# Side-chain swaps in a minibinder against a Vibrio PilZ domain protein

The target, a PilZ domain-containing protein from Vibrio: MGHSISTQTRQYYRLRYPKTERPRIKAWGQQFPVTEISEKGLRLLFSSEVKVGRGTEVEGVVILSSGESVEIKGEVLRLDGAELVIKLAEGPSLKHMTAEQIRIRKKYPGFFDSIKTKNESNRQAD

The starting binder, an 89-residue minibinder: SENYYSELKELLKGGKFSKDLKKYAKALKEILDKFDFDELKDNKKFRKLLKKFLKDLKKANKSGSANKFMDAIVDFVIKYEEIKEEADQ

A model of the two together, with the target as the first chain:
């Protein structure tokens, strides 16, 4: 019995940004909002007329709201609705991910807690 | 609190973390080394926070979930800072 894909997807923390806190990624001479980031993945809102496909190389820089720049390198996996899904060979470190989650949670204390509270309320309502 | 801090230190030393979560344990150790837990060892809120943190870390490790591990760390850091600020008043 082999390992499932879900086991693999649990290996890296993924930060989904509130709309107002989305950093920008500079890539292909353009800037795009980043909707989700992890050490090994990135999603951006792709609003270009240029078609990109699986395997298209991505090299760019994510500008965090702290002003810190994170170099990224990877390739496109797919377009999922308006979001371009990118697999990263080089991306944010654990230090970057921890700092970003702390910053978002401090600025929007209910953002992650409302997701938790919803789950907790559902369990108590049973 | 009993020995939650000692138990936490033992958890971080041991090879009980899955291979994929060992890097998170190392990052946590570096974060915790910057805190003075002895200052708050008798604080009731802090003892409850440590107990919850340890429980959450064990759950994350058992499941192999990086999301649960990161959530536990971030929650602990934020609440520790709140408790320390309150205690310094």
């Amino acid at each position: 019995m082999g390992h499932s894909i879900s086991t693999q997807t649990r290996q890296y923390y993924r930060l989904r940004y509130p709309k107002t806190e989305r950093p920008r990624i500079k890539a292909w001479g353009q800037q795009f909002p980043v909707t989700e980031i992890s050490e090994k993945g990135l999603r951006l809102l792709f609003s270009s007329e240029v078609k990109v496909g699986r395997g298209t190389e991505v090299e760019g820089v994510v500008i965090l709201s702290s002003g810190e720049s994170v170099e990224i390198k990877g390739e496109v996996l797919r377009l999922d609705g308006a979001e371009l899904v990118i697999k990263l060979a080089e991306g944010p470190s654990l230090k970057h991910m921890t700092a970003e989650q702390i910053r978002i949670r401090k600025k929007y204390p209910g953002f992650f807690d409302s997701i938790k509270t919803k789950n907790e309320s559902n369990r108590q309502a049973d | 609190s009993e020995n939650y801090y000692s138990e936490l230190k033992e958890l971080l030393k041991g090879g009980k973390f899955s291979k994929d979560l060992k890097k998170y344990a190392k990052a946590l150790k570096e974060i915790l080394d910057k805190f003075d837990f002895d200052e708050l060892k008798d604080n009731k809120k802090f003892r409850k926070l440590l107990k919850k943190f340890l429980k959450d870390l064990k759950k994350a490790n058992k499941s192999g979930s990086a999301n649960k591990f990161m959530d536990a760390i971030v929650d602990f850091v934020i609440k520790y800072e709140e408790i320390k600020e309150e205690a310094d008043q």

The site on the target had two parts. One comprised R10, Q11, Y12, Y13 and R14, together with the loop residue E39. The other was a helical surface where hydrophobic L94 and I102 lay among polar T98 and Q101 and basic K95, R105 and K106.

The binder met this site with two helices. On helix 2, its D20, K23 and Y24 reached the target's Q11, Y12, Y13, E39 and L94. Helix 4 ran from binder A66, beside target Y12, to binder E81, beside target K106.

All structures and outcomes here were computed, and none was measured. Each variant was made from the best design so far, called the parent, and compared with it.

## K23→R/N67→Q

Variant K23→R/N67→Q had higher predicted affinity than the starting binder. On helix 2, arginine kept lysine's salt bridge to target E39 and its contact with Y12, but no longer touched L94. On helix 4, glutamine lay against target Y13 and hydrogen-bonded to the R14 backbone, just as asparagine had.

Both swaps preserved the chemistry while adding reach, which may have improved the fit, but the contacts showed no clear reason for the gain. This variant became the parent.

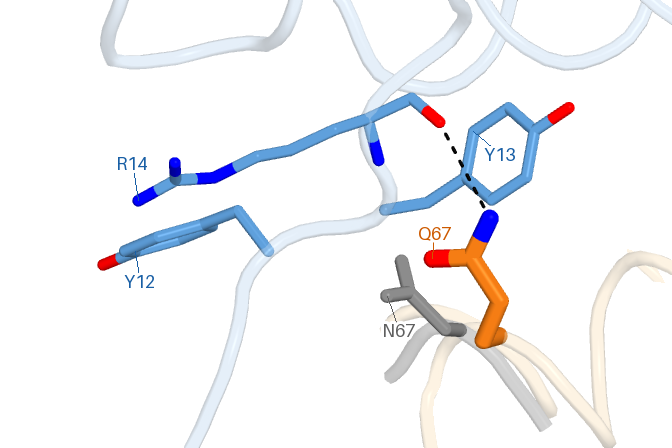
Binder N67→Q beside target Y12, Y13 and R14, with the old side chain in gray, the new one in orange and target residues in blue. In every panel, a dashed line is a polar contact in that particular model; the text counts only contacts that most of the models share.

## S1→D/I78→E

For this binder, S1→D/I78→E was predicted to hinder binding severely. Binder S1 had no stable contact with the target, whereas I78, on helix 4, rested against target R105 and K106. The variant could not be placed reliably on the target, and the parent stayed.

Glutamate might seem a natural partner for basic residues, but arginine and lysine also have long hydrocarbon stems that isoleucine can cover. Losing that cover was the likelier cause, though the swaps were not separated.

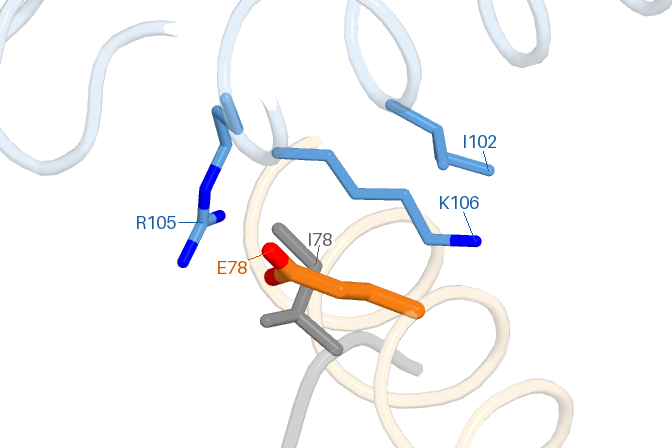
Binder I78→E near target I102, R105 and K106.

## M70→V/V74→L

The modelled consequence of M70→V/V74→L was a large loss of binding. Both positions lay in the middle of helix 4, where M70 touched target Y13 and T98, and V74 nestled against Q101, I102 and R105. No trustworthy complex emerged, and the swaps were dropped.

Both new residues were hydrophobic, which pointed to shape: valine may have been too short at 70, or leucine too bulky at 74.

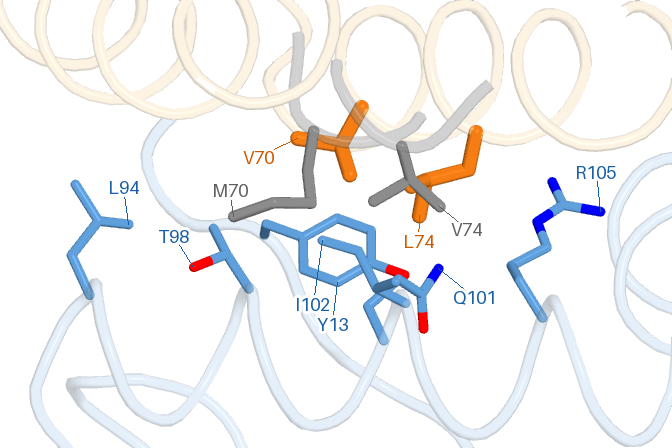
Binder M70→V/V74→L among target Y13, T98, Q101, I102 and R105.

## R23→K/A27→E

Variant R23→K/A27→E showed essentially no change in predicted affinity. On helix 2, the restored lysine lacked arginine's contacts with target Y12 and E39 and sat near the like-charged target K40. Glutamate at 27 kept alanine's contact with target L94 and added a hydrogen bond to its backbone.

Elsewhere, binder Y24 exchanged target Y13 for a hydrogen bond to E39, binder I31 and M70 reached target K95 and M97 respectively, and binder Q67 lost its bond to target R14. Gains and losses apparently cancelled, and the parent was kept.

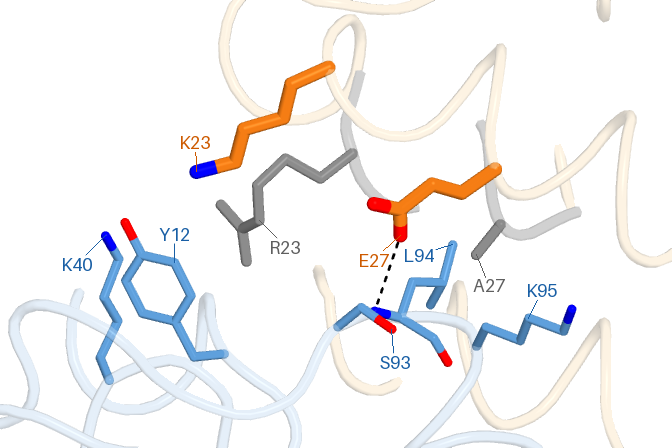
Binder R23→K/A27→E near target Y12, K40, L94 and K95, with the old binder laid onto the new pose.

## R23→I/I78→E

There was reason to expect that R23→I/I78→E made binding much weaker. Isoleucine could not reproduce binder R23's salt bridge to target E39, and glutamate again replaced the hydrophobic side chain facing target R105 and K106. With no dependable model of the complex, neither swap could be singled out, and neither was kept.

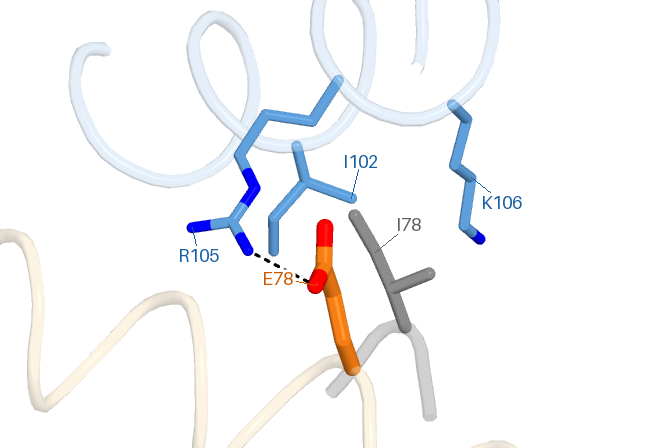
Binder I78→E facing target I102, R105 and K106.

## A66→G/I78→Q

As for A66→G/I78→Q, the binder was predicted to bind far worse, and its placement was uncertain. Glycine removed the methyl group that binder A66 had set against target Y12, and may also have loosened helix 4. Glutamine at 78 was uncharged but still polar, so it plausibly covered the stems of target R105 and K106 poorly. The parent stayed.

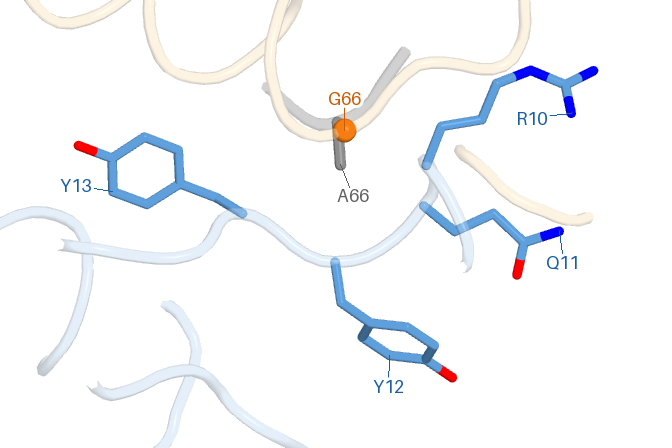
Binder A66→G beside target R10, Q11, Y12 and Y13.

## A66→Q/V74→Q

Variant A66→Q/V74→Q had sharply lower predicted affinity and no credible docked arrangement. Two small hydrophobic side chains on helix 4, one against target Y12 and the other against Q101, I102 and R105, had become longer and polar. Crowding, or burying an amide without a partner, could have accounted for the result. Both swaps were discarded.

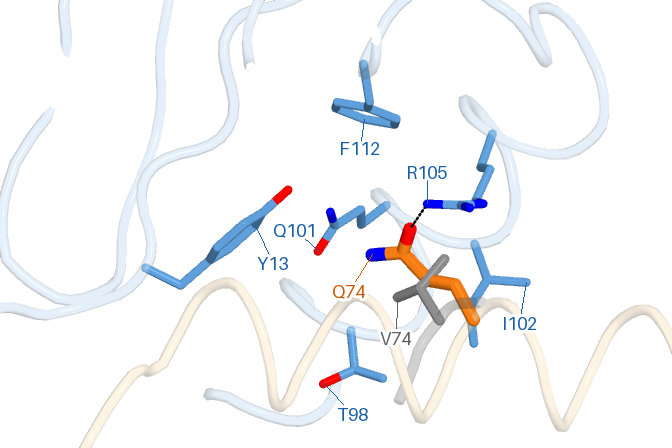
Binder V74→Q among target T98, Q101, I102 and R105.

## V74→H/I78→E

In the model, V74→H/I78→E greatly hindered binding. Binder V74 and I78, a turn apart, had formed a hydrophobic strip along the target's Q101, I102, R105 and K106. A polar ring and a carboxylate presumably disrupted it, although the complex was too uncertain to show how. The parent was retained.

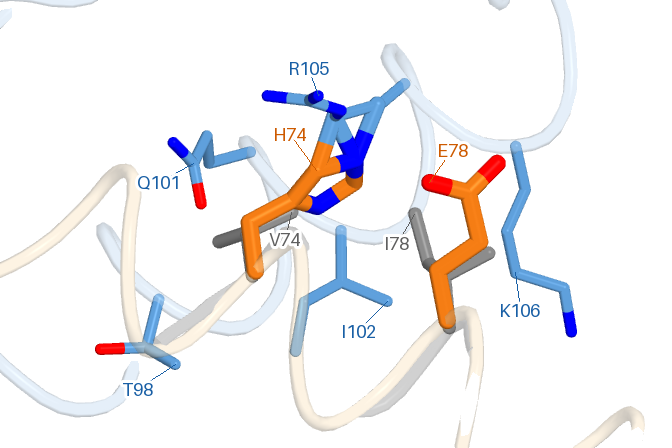
Binder V74→H/I78→E opposite target Q101, I102, R105 and K106.

## M70→R/D75→N

For M70→R/D75→N, the predicted consequence was a loss of binding. Arginine at 70 still touched target Y13 but met Q101 in place of T98. Asparagine at 75, lacking aspartate's charge, gave up the salt bridge to target R105.

The whole binder also shifted: its R23 moved from target Y12 to L94, its Y24 left target Y13, and its K34 approached the like-charged target K95. Swaps on helix 4 had thus disturbed helix 2, and they were not carried forward.

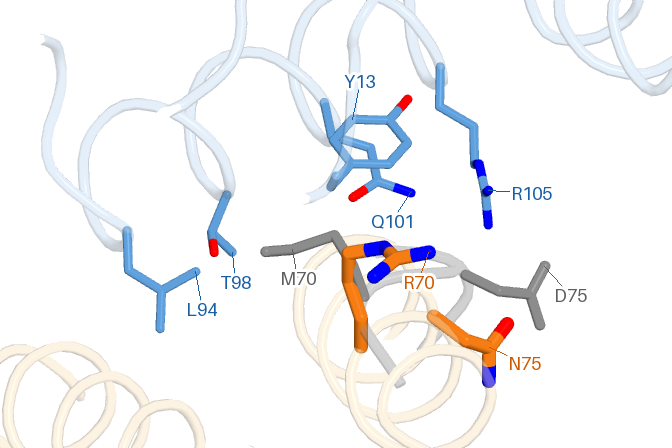
Binder M70→R/D75→N near target Y13, T98, Q101 and R105.

## D71→Q/E81→W

Variant D71→Q/E81→W gave a loss in computed affinity. On helix 4, D71 had hydrogen-bonded to target Q101, and E81 had formed a salt bridge with K106. Neither replacement engaged the target consistently, despite tryptophan's large surface. At least one of these acids probably contributed to the interface, and both stayed.

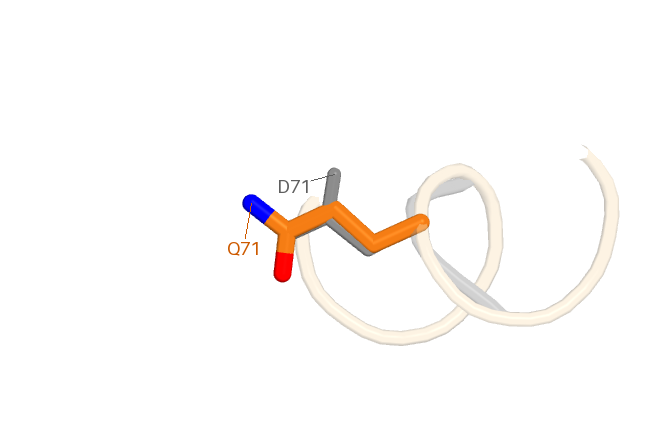
Binder D71→Q, with the old binder laid onto the new pose and no target residue close enough to be drawn.

## A27→H/F35→L

There was reason to expect that A27→H/F35→L made binding much stronger. Alanine at 27 had touched only target L94, while histidine lay against both L94 and K95 and hydrogen-bonded to T98. Binder I78 also gained target I102, though binder V74 lost R105 and binder K34 came near the like-charged target K95.

Histidine offers a flat face for packing and ring nitrogens for hydrogen bonds, a plausible match for this mixed patch. Loop position 35 made no lasting target contact with either side chain, but an indirect effect could not be excluded. This variant became the parent.

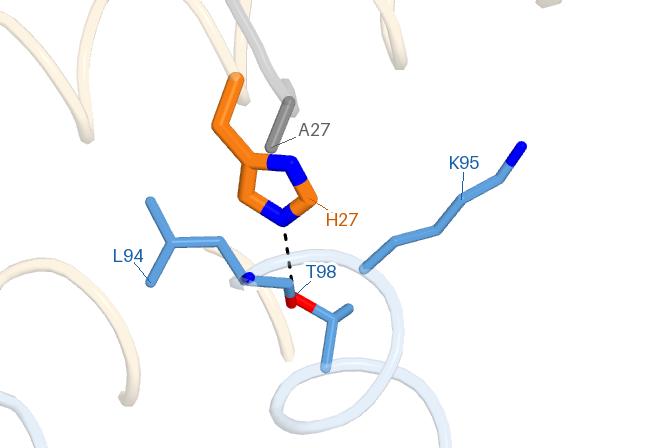
Binder A27→H beside target L94, K95 and T98.

## H27→K/G64→A

As for H27→K/G64→A, predicted binding ended up far worse. Lysine touched target T98 but lost the hydrogen bond and the contacts with L94 and K95, whose positive charge may have repelled it. Binder G64, in a loop, had grazed target R10, and alanine did not stay in contact.

Binder Y24 also stopped leaning on target Y13, and binder M70 moved from target T98 to L94. Either swap might have caused this, since glycine permits loop conformations that alanine resists. Neither was kept.

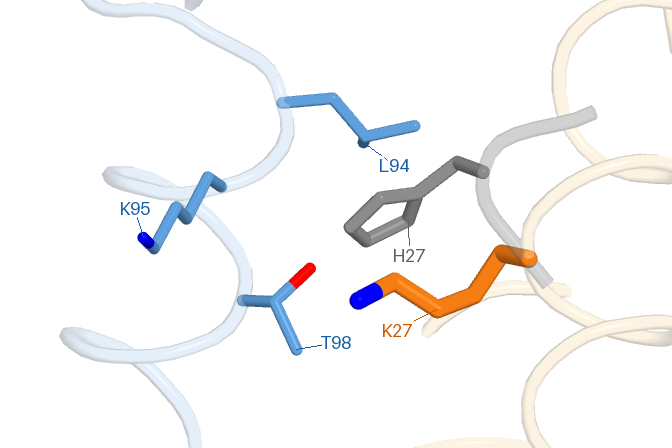
Binder H27→K near target L94, K95 and T98.

## I31→A/A66→V

Variant I31→A/A66→V had much lower predicted affinity than the parent. Shortening I31 on helix 2 removed a glancing contact with target T98. Binder A66 had touched target Y12 and made a backbone-to-backbone hydrogen bond with R10. Valine spread across Q11, Y12 and Y13 but lost that bond.

Binder R23 also left target Y12, and binder H27 left target K95. Valine may have wedged the chains apart, so that touching more residues brought no benefit. The parent stayed.

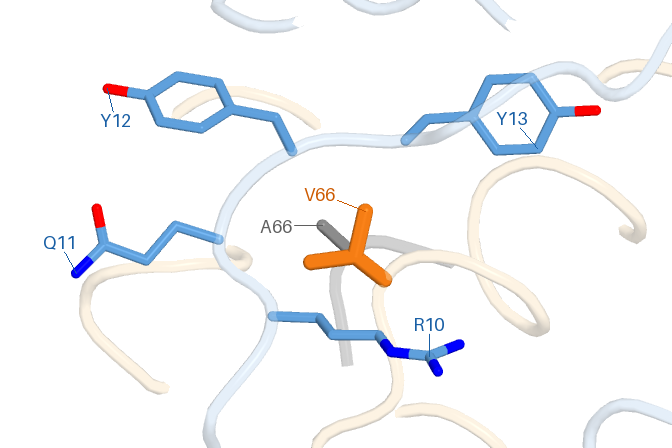
Binder A66→V against target R10, Q11, Y12 and Y13.

## Y5→R/K44→E

For this binder, Y5→R/K44→E was roughly binding-neutral in the prediction. The positions lay on helices 1 and 3, and neither engaged the target before or after, which probably explained why such different side chains were tolerated. Binder V74 regained contact with target R105 without evident benefit, and the parent was kept.

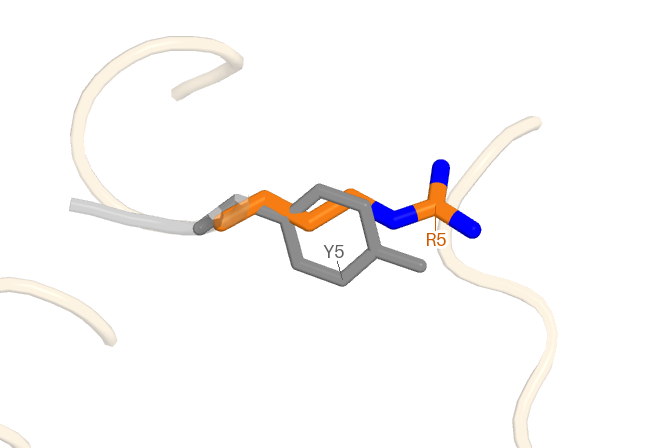
Binder Y5→R, with no target residue close enough to be drawn.

## Y24→H/H27→E

The computed consequence of Y24→H/H27→E was a large loss of binding. Binder Y24 had linked both parts of the site, touching target L94 and Y13 and hydrogen-bonding to the Y13 backbone. The shorter histidine kept only L94. Glutamate at 27 still touched target L94 and K95 but lacked the hydrogen bond to T98, and binder I78 lost target I102.

Glutamate had earlier been tolerated in place of alanine, alongside R23→K, so the damage here probably came from giving up what tyrosine or histidine supplied. The swaps were dropped.

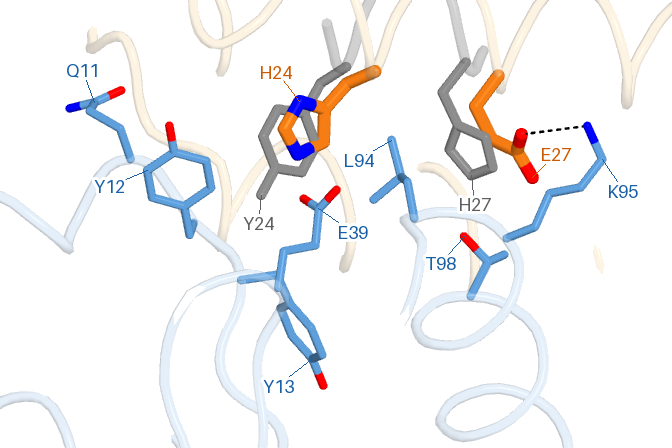
Binder Y24→H/H27→E near target Y12, Y13, E39, L94, K95 and T98.

## Y24→V/I78→D

Variant Y24→V/I78→D gave a steep loss in predicted affinity. Valine at 24 lost target Y13 and only brushed L94, which binder M70 now touched. Aspartate at 78 formed a salt bridge with target R105 but abandoned isoleucine's packing against I102, R105 and K106. The new ion pair evidently did not make up for the combined losses, and the parent stayed.

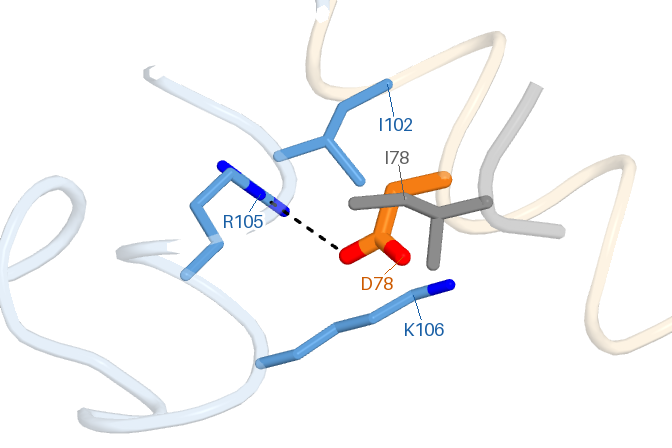
Binder I78→D beside target I102, R105 and K106.

## The resulting design

The best design carried K23→R/A27→H/F35→L/N67→Q. Its interface was modelled with confidence, and it was predicted to bind far better than the starting binder.

Its sequence: SENYYSELKELLKGGKFSKDLKRYAKHLKEILDKLDFDELKDNKKFRKLLKKFLKDLKKANKSGSAQKFMDAIVDFVIKYEEIKEEADQ

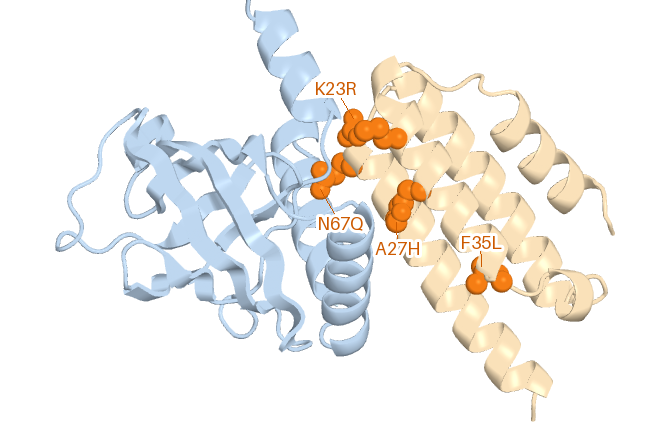
The whole final complex, with the target in pale blue, the binder in pale orange and side chains that differ from the start as orange spheres.

## What this target wants from a binder

Because swaps came in pairs, the preferences at single positions remain inferences. On helix 2, the predictions favored tyrosine at 24, long enough to span target Y13 and L94, and histidine at 27, covering target L94 and K95 while hydrogen-bonding to T98. Position 23 suited a long basic side chain directed at target E39.

On helix 4, they favored alanine at 66, close to target R10 and Y12, and an amide at 67 for the R14 backbone. The hydrophobic core of binder M70, V74, V77 and I78 covered target Y13, T98, I102 and the stems of R105 and K106. Acids fitted around it, with binder D71 meeting target Q101 and binder E81 meeting target K106.

The predictions argued against shortening binder position 24, placing lysine at 27, resizing 66, 70 or 74, and making the hydrophobic core polar. At binder position 78 in particular, they favored hydrophobic packing over an acid, even with basic target residues next to it.